Designing a nanobody against Immunity protein 51

The target is Immunity protein 51 from Actinomycetes, and the binder is a nanobody, a single antibody domain; residues are numbered straight along each chain as shown.

Target sequence: MDGVEVAEIAPGEYSLSLAAGTTDVDDVISELGHEPNGYFWEGIVELLVRSEAPTLEGRFSSDPEAGAFYATSTDRNALDDLAVLLHAVAADGHRLRRLVKFAEANGFEFDD

Starting nanobody: EVQLVESGGGLVQAGGSLRLSCVASGITISDYALAWYRQPPGNERDWVATILLHSPSYADSVKGRFTVSRDNAKNTLYLQMNSLEPEDTATYYCWDIQNNIWGQGTLVTVSS

Modelled complex:
Amino acid sequence: MDGVEVAEIAPGEYSLSLAAGTTDVDDVISELGHEPNGYFWEGIVELLVRSEAPTLEGRFSSDPEAGAFYATSTDRNALDDLAVLLHAVAADGHRLRRLVKFAEANGFEFDD
Amino acid sequence: EVQLVESGGGLVQAGGSLRLSCVASGITISDYALAWYRQPPGNERDWVATILLHSPSYADSVKGRFTVSRDNAKNTLYLQMNSLEPEDTATYYCWDIQNNIWGQGTLVTVSS
Repeated sequence: MDGVEVAEIAPGEYSLSLAAGTTDVDDVISELGHEPNGYFWEGIVELLVRSEAPTLEGRFSSDPEAGAFYATSTDRNALDDLAVLLHAVAADGHRLRRLVKFAEANGFEFDD
Repeated sequence: EVQLVESGGGLVQAGGSLRLSCVASGITISDYALAWYRQPPGNERDWVATILLHSPSYADSVKGRFTVSRDNAKNTLYLQMNSLEPEDTATYYCWDIQNNIWGQGTLVTVSS
């Protein structure tokens, strides 16, 4: 899964990372008027949890940066589940476009 | 080529139970995030349940009544629906989140 990785960073502590600005959907993000940075991807993660995976709420901490999105947790399973959802969006510009349109129709504001 | 085929819909009385099946080909179902959506007559598709690699999620309206599960030997996703209500009447679709592939749907009608 290019761009989305889960790794153990200390015993029992895990990190999910997505390198912003290097995904197959960066051009779509820019076309939609957004910046392909970690803050944009934090917004995508929030939307995915709200709309399709509420079981993940509260099971990781987000740490977005300009160059990357990070999430940390002691719960590897939660990060593995999030990685699958995030990779699907990062690999599919049509999926990304629909998600952003949904967000805008519902007044969601990206911090990008 | 990924294909999803739903079956098991039909007419059932309120309070009854029904199990829907979604048979997959082109993927190994245990490796994929999948979802059930439903479209009530004359309405938009509504999220019902998601099964991730490790965790299921459910819409509030079906929590405690519906259960999503996999049968890896048959490469099939199930939706067990108990305590059915007339408001559950809809065409039910399975969705491969990662490949963005939908099944054709199966109609469930719940009579009072």

Every structure and every binding effect described here was computed, not measured in a laboratory.

The first step was S57H, in CDR2 of the starting nanobody. It was predicted to be strongly harmful, so the starting design stayed the incumbent. The binder's Ser57 had rested against the target's Ala53, Pro54 and Thr55, and its side chain had hydrogen-bonded to the backbone of Thr55. The model gave no reliable placement for His57, so its new contacts could not be read. The likely problem was size: histidine is much bulkier than serine.

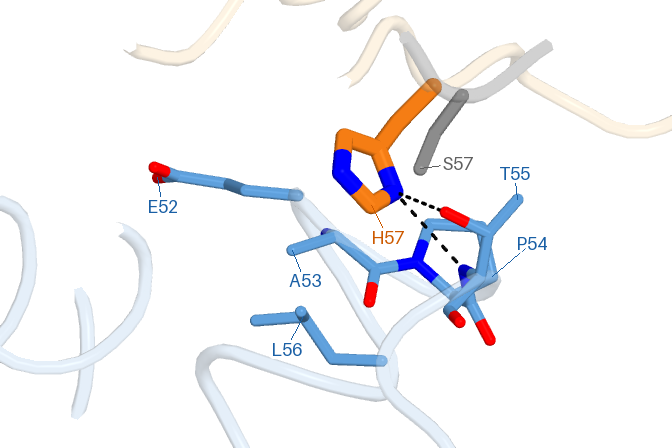
Close-up of S57H, with the old side chain in gray, the new one in orange and the target's Glu52, Ala53, Pro54, Thr55 and Leu56 in blue. Each close-up shows one of several predicted models, with close polar atoms joined by dashes; a bond that most other predictions lack is treated as absent in the text.

The next step moved to CDR3 with I97R. The calculation strongly disfavored it, and the incumbent was unchanged. The binder's Ile97 had made a greasy contact with the target's Leu85. Where Arg97 would go was left uncertain, but a charged side chain is probably a poor replacement beside a leucine.

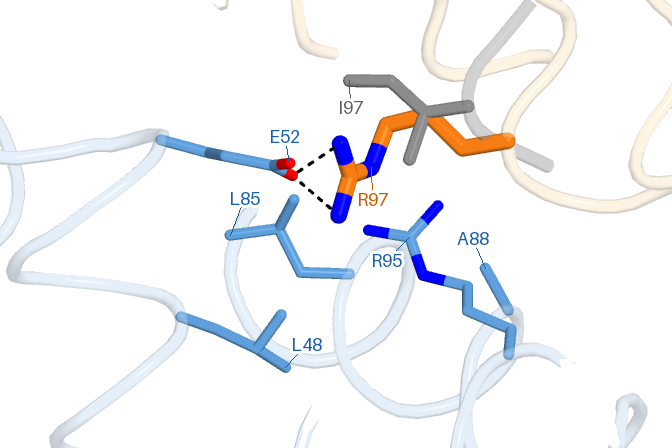
Close-up of I97R, with the target's Leu48, Glu52, Leu85, Ala88 and Arg95 drawn.

Back in CDR2, S57V was tried on the same incumbent. This too was a far poorer predicted binder and was set aside. Valine is closer to serine in size than histidine is, but its side chain cannot hydrogen-bond. The bond from Ser57 to the backbone of the target's Thr55 therefore had no possible substitute, which may be why the model found no dependable arrangement.

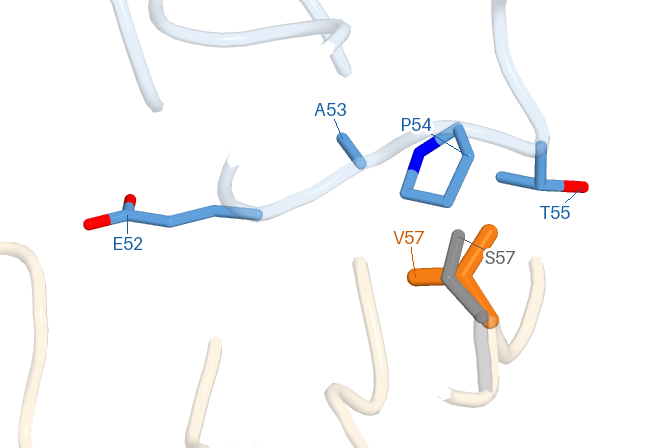
Close-up of S57V, laid onto the earlier design's pose, with the target's Glu52, Ala53, Pro54 and Thr55 drawn.

A double substitution in CDR3 followed, W95K/Q98F. It was expected to reduce affinity greatly, and the incumbent held. The binder's Trp95 had lain against the target's Glu52 and Arg95, while Gln98 had touched Val84. Neither new side chain could be placed with confidence. Lysine gives up the broad aromatic surface of tryptophan and brings a positive charge toward Arg95, a plausible cost, but the pair was tested together and the blame cannot be divided.

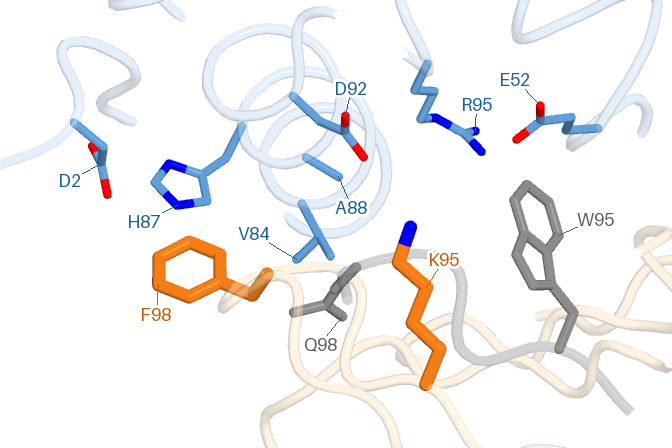
Close-up of W95K/Q98F, with the target's Asp2, Glu52, Val84, His87, Ala88, Asp92 and Arg95 drawn.

Another pair came next, L52V/S55I in CDR2. The calculation disfavored it by a wide margin, so it was not carried forward. The binder's Leu52 had sat against the target's Leu56, Asp81 and Leu85. Ser55 had touched Thr55, its side chain had hydrogen-bonded to Arg59 and Asp81, and its backbone had bonded to Asp81 as well. Isoleucine cannot replace the side-chain hydrogen bonds, which probably hurt, though the effect of shortening Leu52 was not isolated. No trustworthy pose emerged.

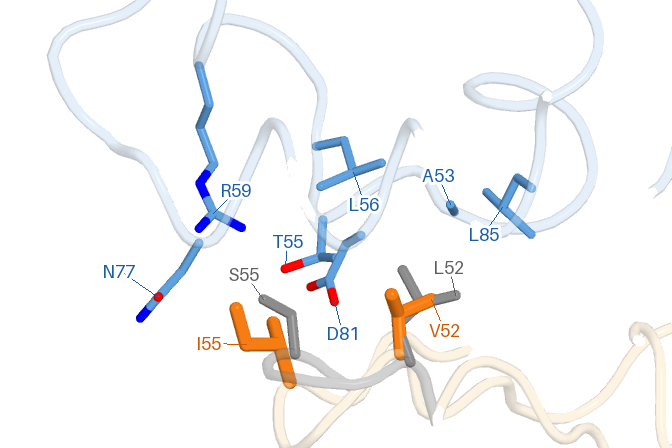
Close-up of L52V/S55I, laid onto the earlier design's pose, with the target's Ala53, Leu56, Thr55, Arg59, Asn77, Asp81 and Leu85 drawn.

Position 97 was revisited with I97P, again on the starting design. It was predicted to be very harmful, and the incumbent remained. Proline is nonpolar, like the isoleucine that had touched the target's Leu85, so lost greasiness alone is not a full account. Its rigid ring may not have suited this part of CDR3, but with no confident placement that is only a guess.

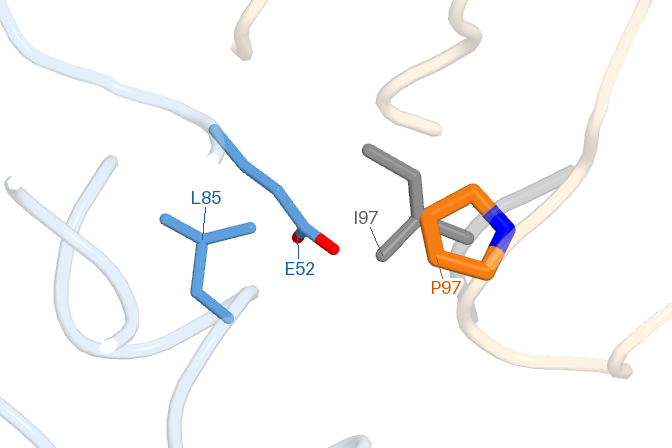
Close-up of I97P, laid onto the earlier design's pose, with the target's Glu52 and Leu85 drawn.

The following step was L52F, in CDR2. It was a much poorer predicted binder and was dropped. The binder's Leu52 had nestled against the target's Leu56, Asp81 and Leu85. Phenylalanine is also greasy, but larger, so a shortage of room is the simplest inference. The model did not settle on a position for the ring.

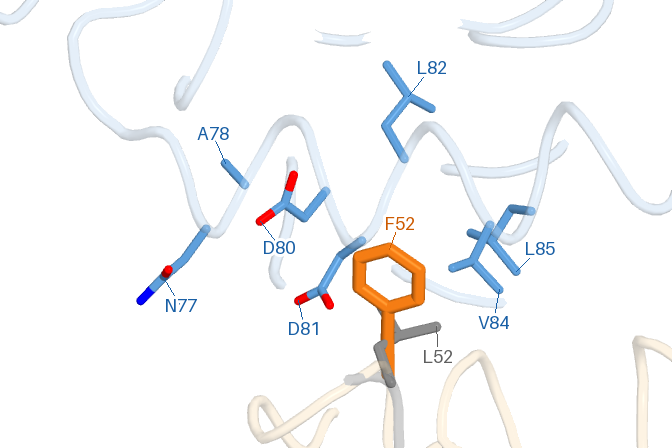
Close-up of L52F, laid onto the earlier design's pose, with the target's Asn77, Ala78, Asp80, Asp81, Leu82, Val84 and Leu85 drawn.

One residue along, L53W was tested. The calculation came down heavily against it, leaving the incumbent in place. The binder's Leu53 had touched the target's Val84 and had hydrogen-bonded through its own backbone to Asp81. Tryptophan is far bulkier, and that bulk may have been hard to fit here; its contacts remained unresolved.

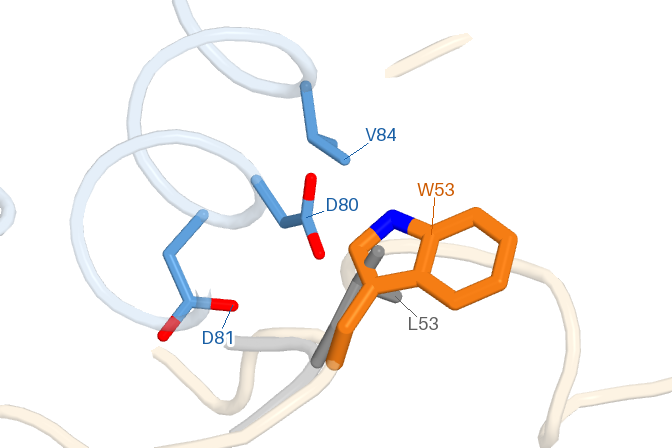
Close-up of L53W, with the target's Asp80, Asp81 and Val84 drawn.

Then came L52K. It was expected to weaken affinity severely, and it was not kept. Lysine might have been imagined pairing with the target's Asp81, which Leu52 already touched, but no convincing pose showed such a pairing. A charged group in place of a greasy one beside Leu56 and Leu85 is the likelier difficulty.

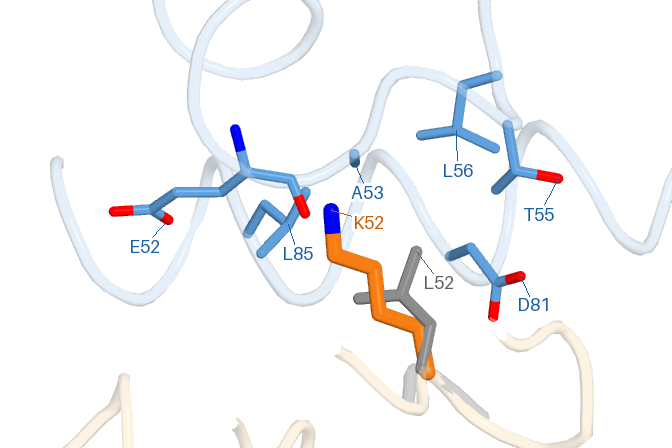
Close-up of L52K, laid onto the earlier design's pose, with the target's Glu52, Ala53, Thr55, Leu56, Asp81 and Leu85 drawn.

The next substitution pair was L53F/S55P. It was predicted to be sharply harmful, so the starting design was still the incumbent. Leu53 had contributed its contact with the target's Val84 and a backbone hydrogen bond to Asp81; Ser55 had contributed side-chain bonds to Arg59 and Asp81. Proline cannot make those side-chain bonds, a probable loss, but the share due to phenylalanine is unknown. Neither residue was placed reliably.

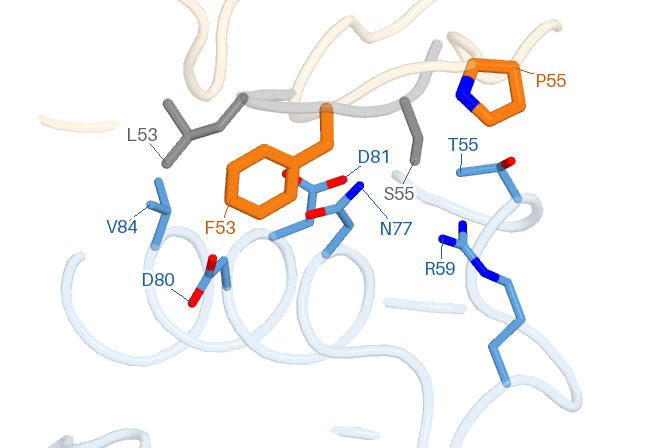
Close-up of L53F/S55P, laid onto the earlier design's pose, with the target's Thr55, Arg59, Asn77, Asp80, Asp81 and Val84 drawn.

Position 52 was tried once more, with L52N. This was again a far poorer predicted binder, and the incumbent stood. Asparagine is polar and offers less greasy surface than leucine to the target's Leu56 and Leu85, which may explain the drop. As before, the variant's own contacts could not be trusted.

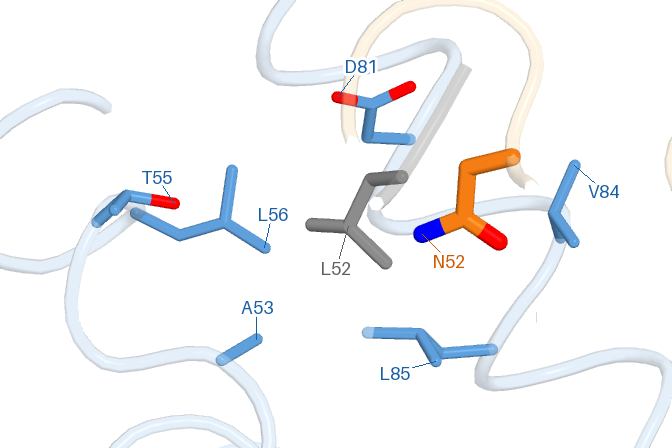
Close-up of L52N, with the target's Ala53, Thr55, Leu56, Asp81, Val84 and Leu85 drawn.

The step after that was H54G. The calculation strongly disfavored it, and it was left behind. The binder's His54 had rested on the target's Asn77 and Asp81, with a backbone hydrogen bond to Asp81. Glycine has no side chain with which to cover those residues, a likely reason for the loss, although the model offered no firm pose.

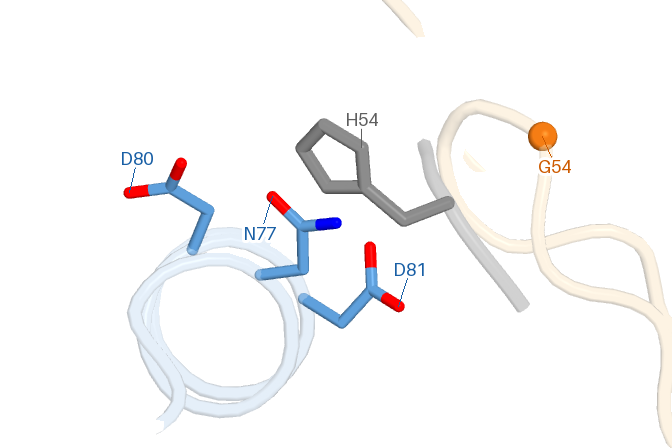
Close-up of H54G, laid onto the earlier design's pose, with the target's Asn77, Asp80 and Asp81 drawn.

Still in CDR2, P56I was introduced into the starting design. It was predicted to be helpful and became the new incumbent. The binder's Pro56 had made a backbone hydrogen bond to the target's Thr55; Ile56 had only a marginal contact there. Nearby, Ser57 gained a hydrogen bond to Thr55, while Ser55 lost its contact with Thr55 and its bond to Arg59. That balance does not clearly explain the improvement.

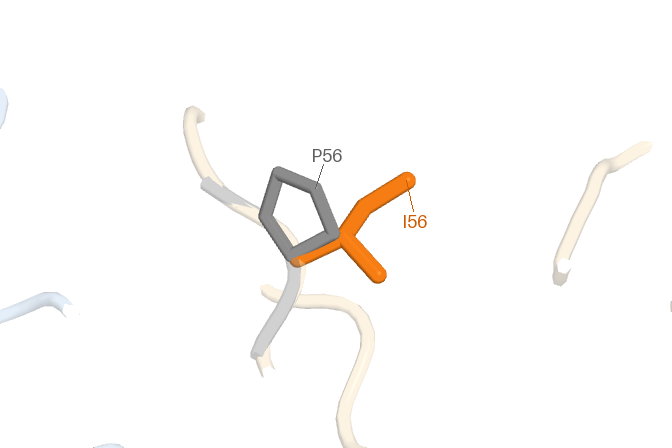
Close-up of P56I, where no target residue is close enough to be drawn.

On this P56I design, S57D/Q98E was tried. It was a poorer predicted binder, by a plain rather than a large margin, and the incumbent was retained. Asp57 kept the contacts of Ser57 with the target's Ala53 and Pro54 and its hydrogen bonds to Thr55, and now also pressed against Thr55. Glu98 still touched Val84, but Ile97 lost Leu85. Two negative charges were added without a positively charged partner for either, which may have counted against the pair; the two effects were not separated.

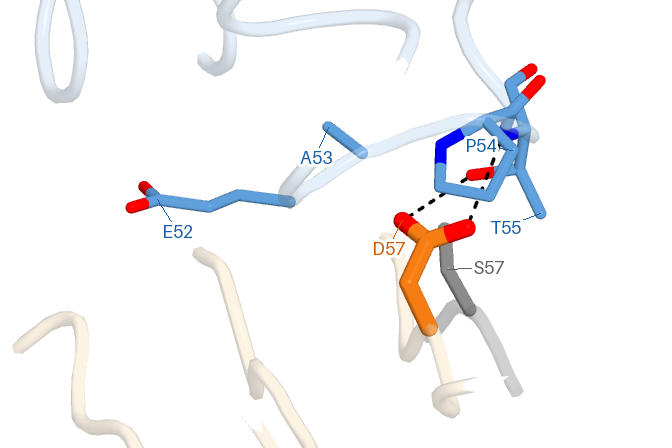
Close-up of S57D, with the target's Glu52, Ala53, Pro54 and Thr55 drawn.

S55F came next. It was expected to reduce affinity strongly, so the P56I design went on unchanged. The binder's Ser55 was by now hydrogen-bonded to the target's Asp81 through both its side chain and its backbone. Phenylalanine is bulky and its side chain cannot hydrogen-bond, so it probably could not fill that role. Its placement was not dependable.

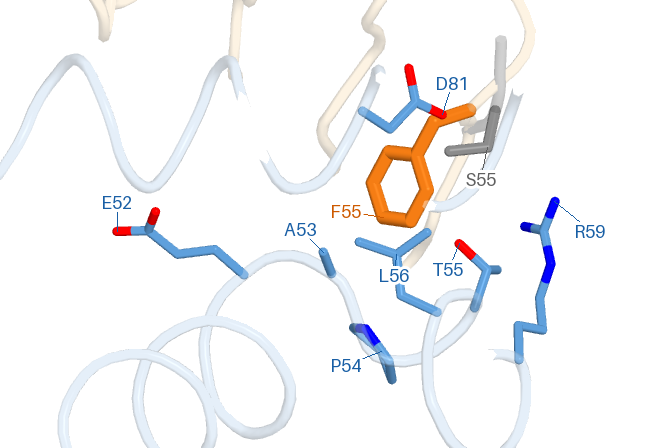
Close-up of S55F, laid onto the earlier design's pose, with the target's Glu52, Ala53, Pro54, Thr55, Leu56, Arg59 and Asp81 drawn.

Attention then turned to the far end of CDR3, with N100D. The calculation favored it, and it joined P56I in the incumbent. The binder's Asn100 had hydrogen-bonded to the target's Asp92. Asp100 instead sat near Asp92 with the same charge, normally unfavorable, but it also rested against Arg95 and formed a salt bridge with Arg98. The attraction to the arginine probably outweighed the repulsion.

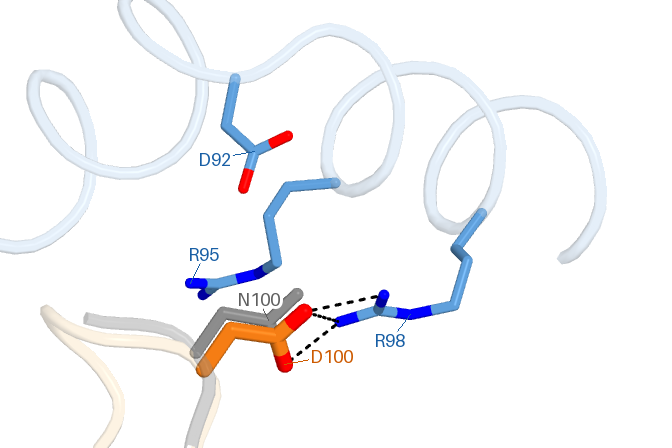
Close-up of N100D, with the target's Asp92, Arg95 and Arg98 drawn.

The same position was then changed again, by D100L. It was predicted to be very harmful, and Asp100 was kept. Leu100 lay against the target's Ala88 but could not form the salt bridge with Arg98, a likely major cost. Elsewhere, Trp47 in the framework lost Pro54, and Ser57 lost Ala53 and its bond to the backbone of Thr55. A new hydrogen bond from Ser55 to Thr55 did not make up for this.

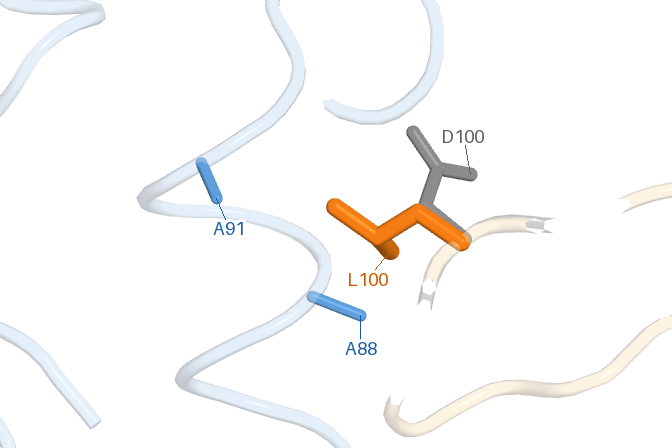
Close-up of D100L, with the old binder laid onto the new pose and the target's Ala88 and Ala91 drawn.

A neighboring pair in CDR2 followed, L53P/H54Y. Together they made a better predicted binder, and both were carried forward. Pro53 kept the contact with the target's Val84 but gave up the backbone hydrogen bond to Asp81. Tyr54 kept Asn77, Asp81 and its own backbone bond to Asp81, and added Asp80. The wider reach of the larger aromatic ring may have helped, but neither substitution was tested alone.

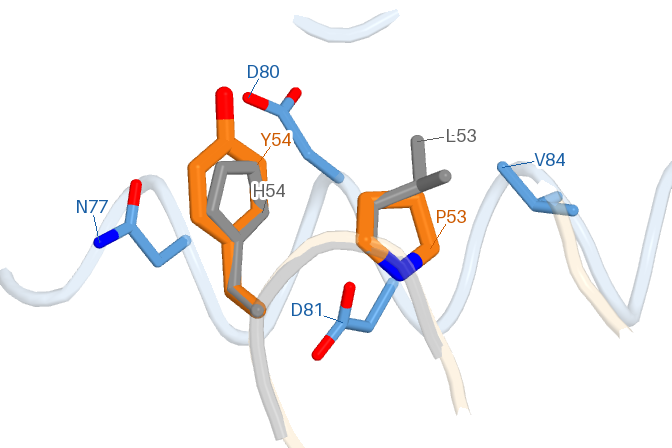
Close-up of L53P/H54Y, with the target's Asn77, Asp80, Asp81 and Val84 drawn.

The last step was T50F, at the edge of CDR2. The calculation strongly disfavored it, and it was rejected. The side chain of the binder's Thr50 had hydrogen-bonded to the backbone of the target's Glu52. Phe50 cannot do so, and it made only a glancing contact with Glu52. Ser57 also lost Ala53, Pro54 and its bond to the backbone of Thr55. Losing a small polar side chain for a large greasy one probably disturbed this edge.

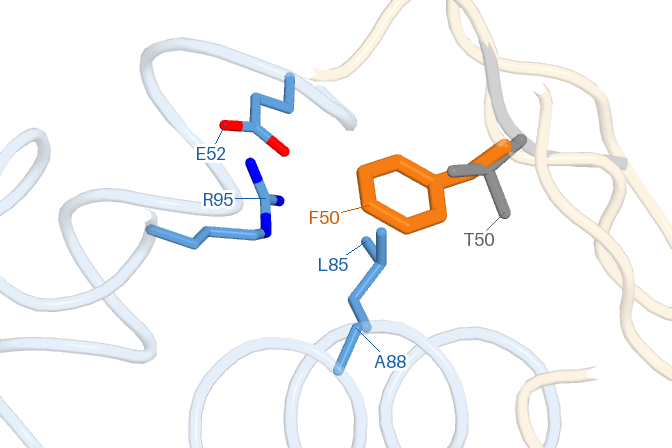
Close-up of T50F, with the old binder laid onto the new pose and the target's Glu52, Leu85, Ala88 and Arg95 drawn.

The best design overall was therefore the incumbent from the step before, carrying L53P, H54Y, P56I and N100D, and predicted to bind far better than the starting nanobody.

Final nanobody: EVQLVESGGGLVQAGGSLRLSCVASGITISDYALAWYRQPPGNERDWVATILPYSISYADSVKGRFTVSRDNAKNTLYLQMNSLEPEDTATYYCWDIQNDIWGQGTLVTVSS

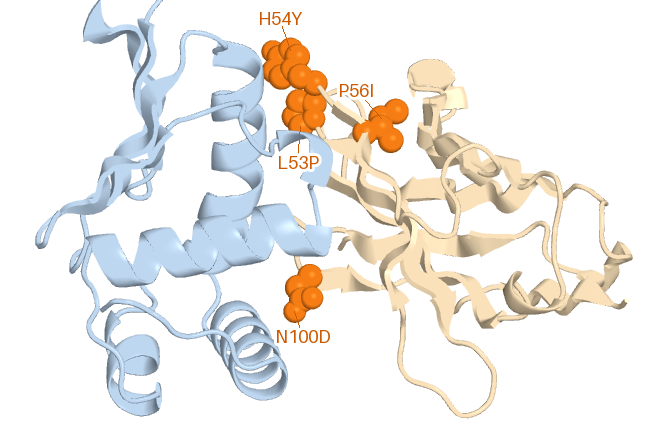
The whole final complex, with the target in pale blue, the binder in pale orange and the side chains that differ from the start as orange spheres.

What, then, did this target want from a binder? The predictions favored a small polar residue at binder positions 50 and 57, where Thr50 and Ser57 hydrogen-bonded to the backbone of the target's Glu52 and Thr55. Histidine and valine at 57 were strongly disfavored; aspartate kept the contacts, but was tested only within a losing pair.

Leucine was the favored choice at position 52, against the target's Asp81 and Leu85. Phenylalanine, lysine and asparagine all fared far worse there, and valine did so in a pair. Isoleucine at 97 likewise suited Leu85 better than arginine or proline. Serine at 55 served Asp81 with hydrogen bonds, and no replacement tried there was favored, though only phenylalanine was tested alone.

At position 54, a side chain able to cover Asn77 and Asp81 looked important: glycine was poor, while tyrosine did well alongside Pro53. Tryptophan at 53 was to be avoided. Isoleucine at 56 was favored for reasons the contacts leave open. At position 100, a negative charge facing the target's Arg95 and Arg98 was favored over both asparagine and leucine, despite nearby Asp92. Trp95, against Glu52 and Arg95, and Gln98, against Val84, are best kept for now, since their replacements were tried only in pairs.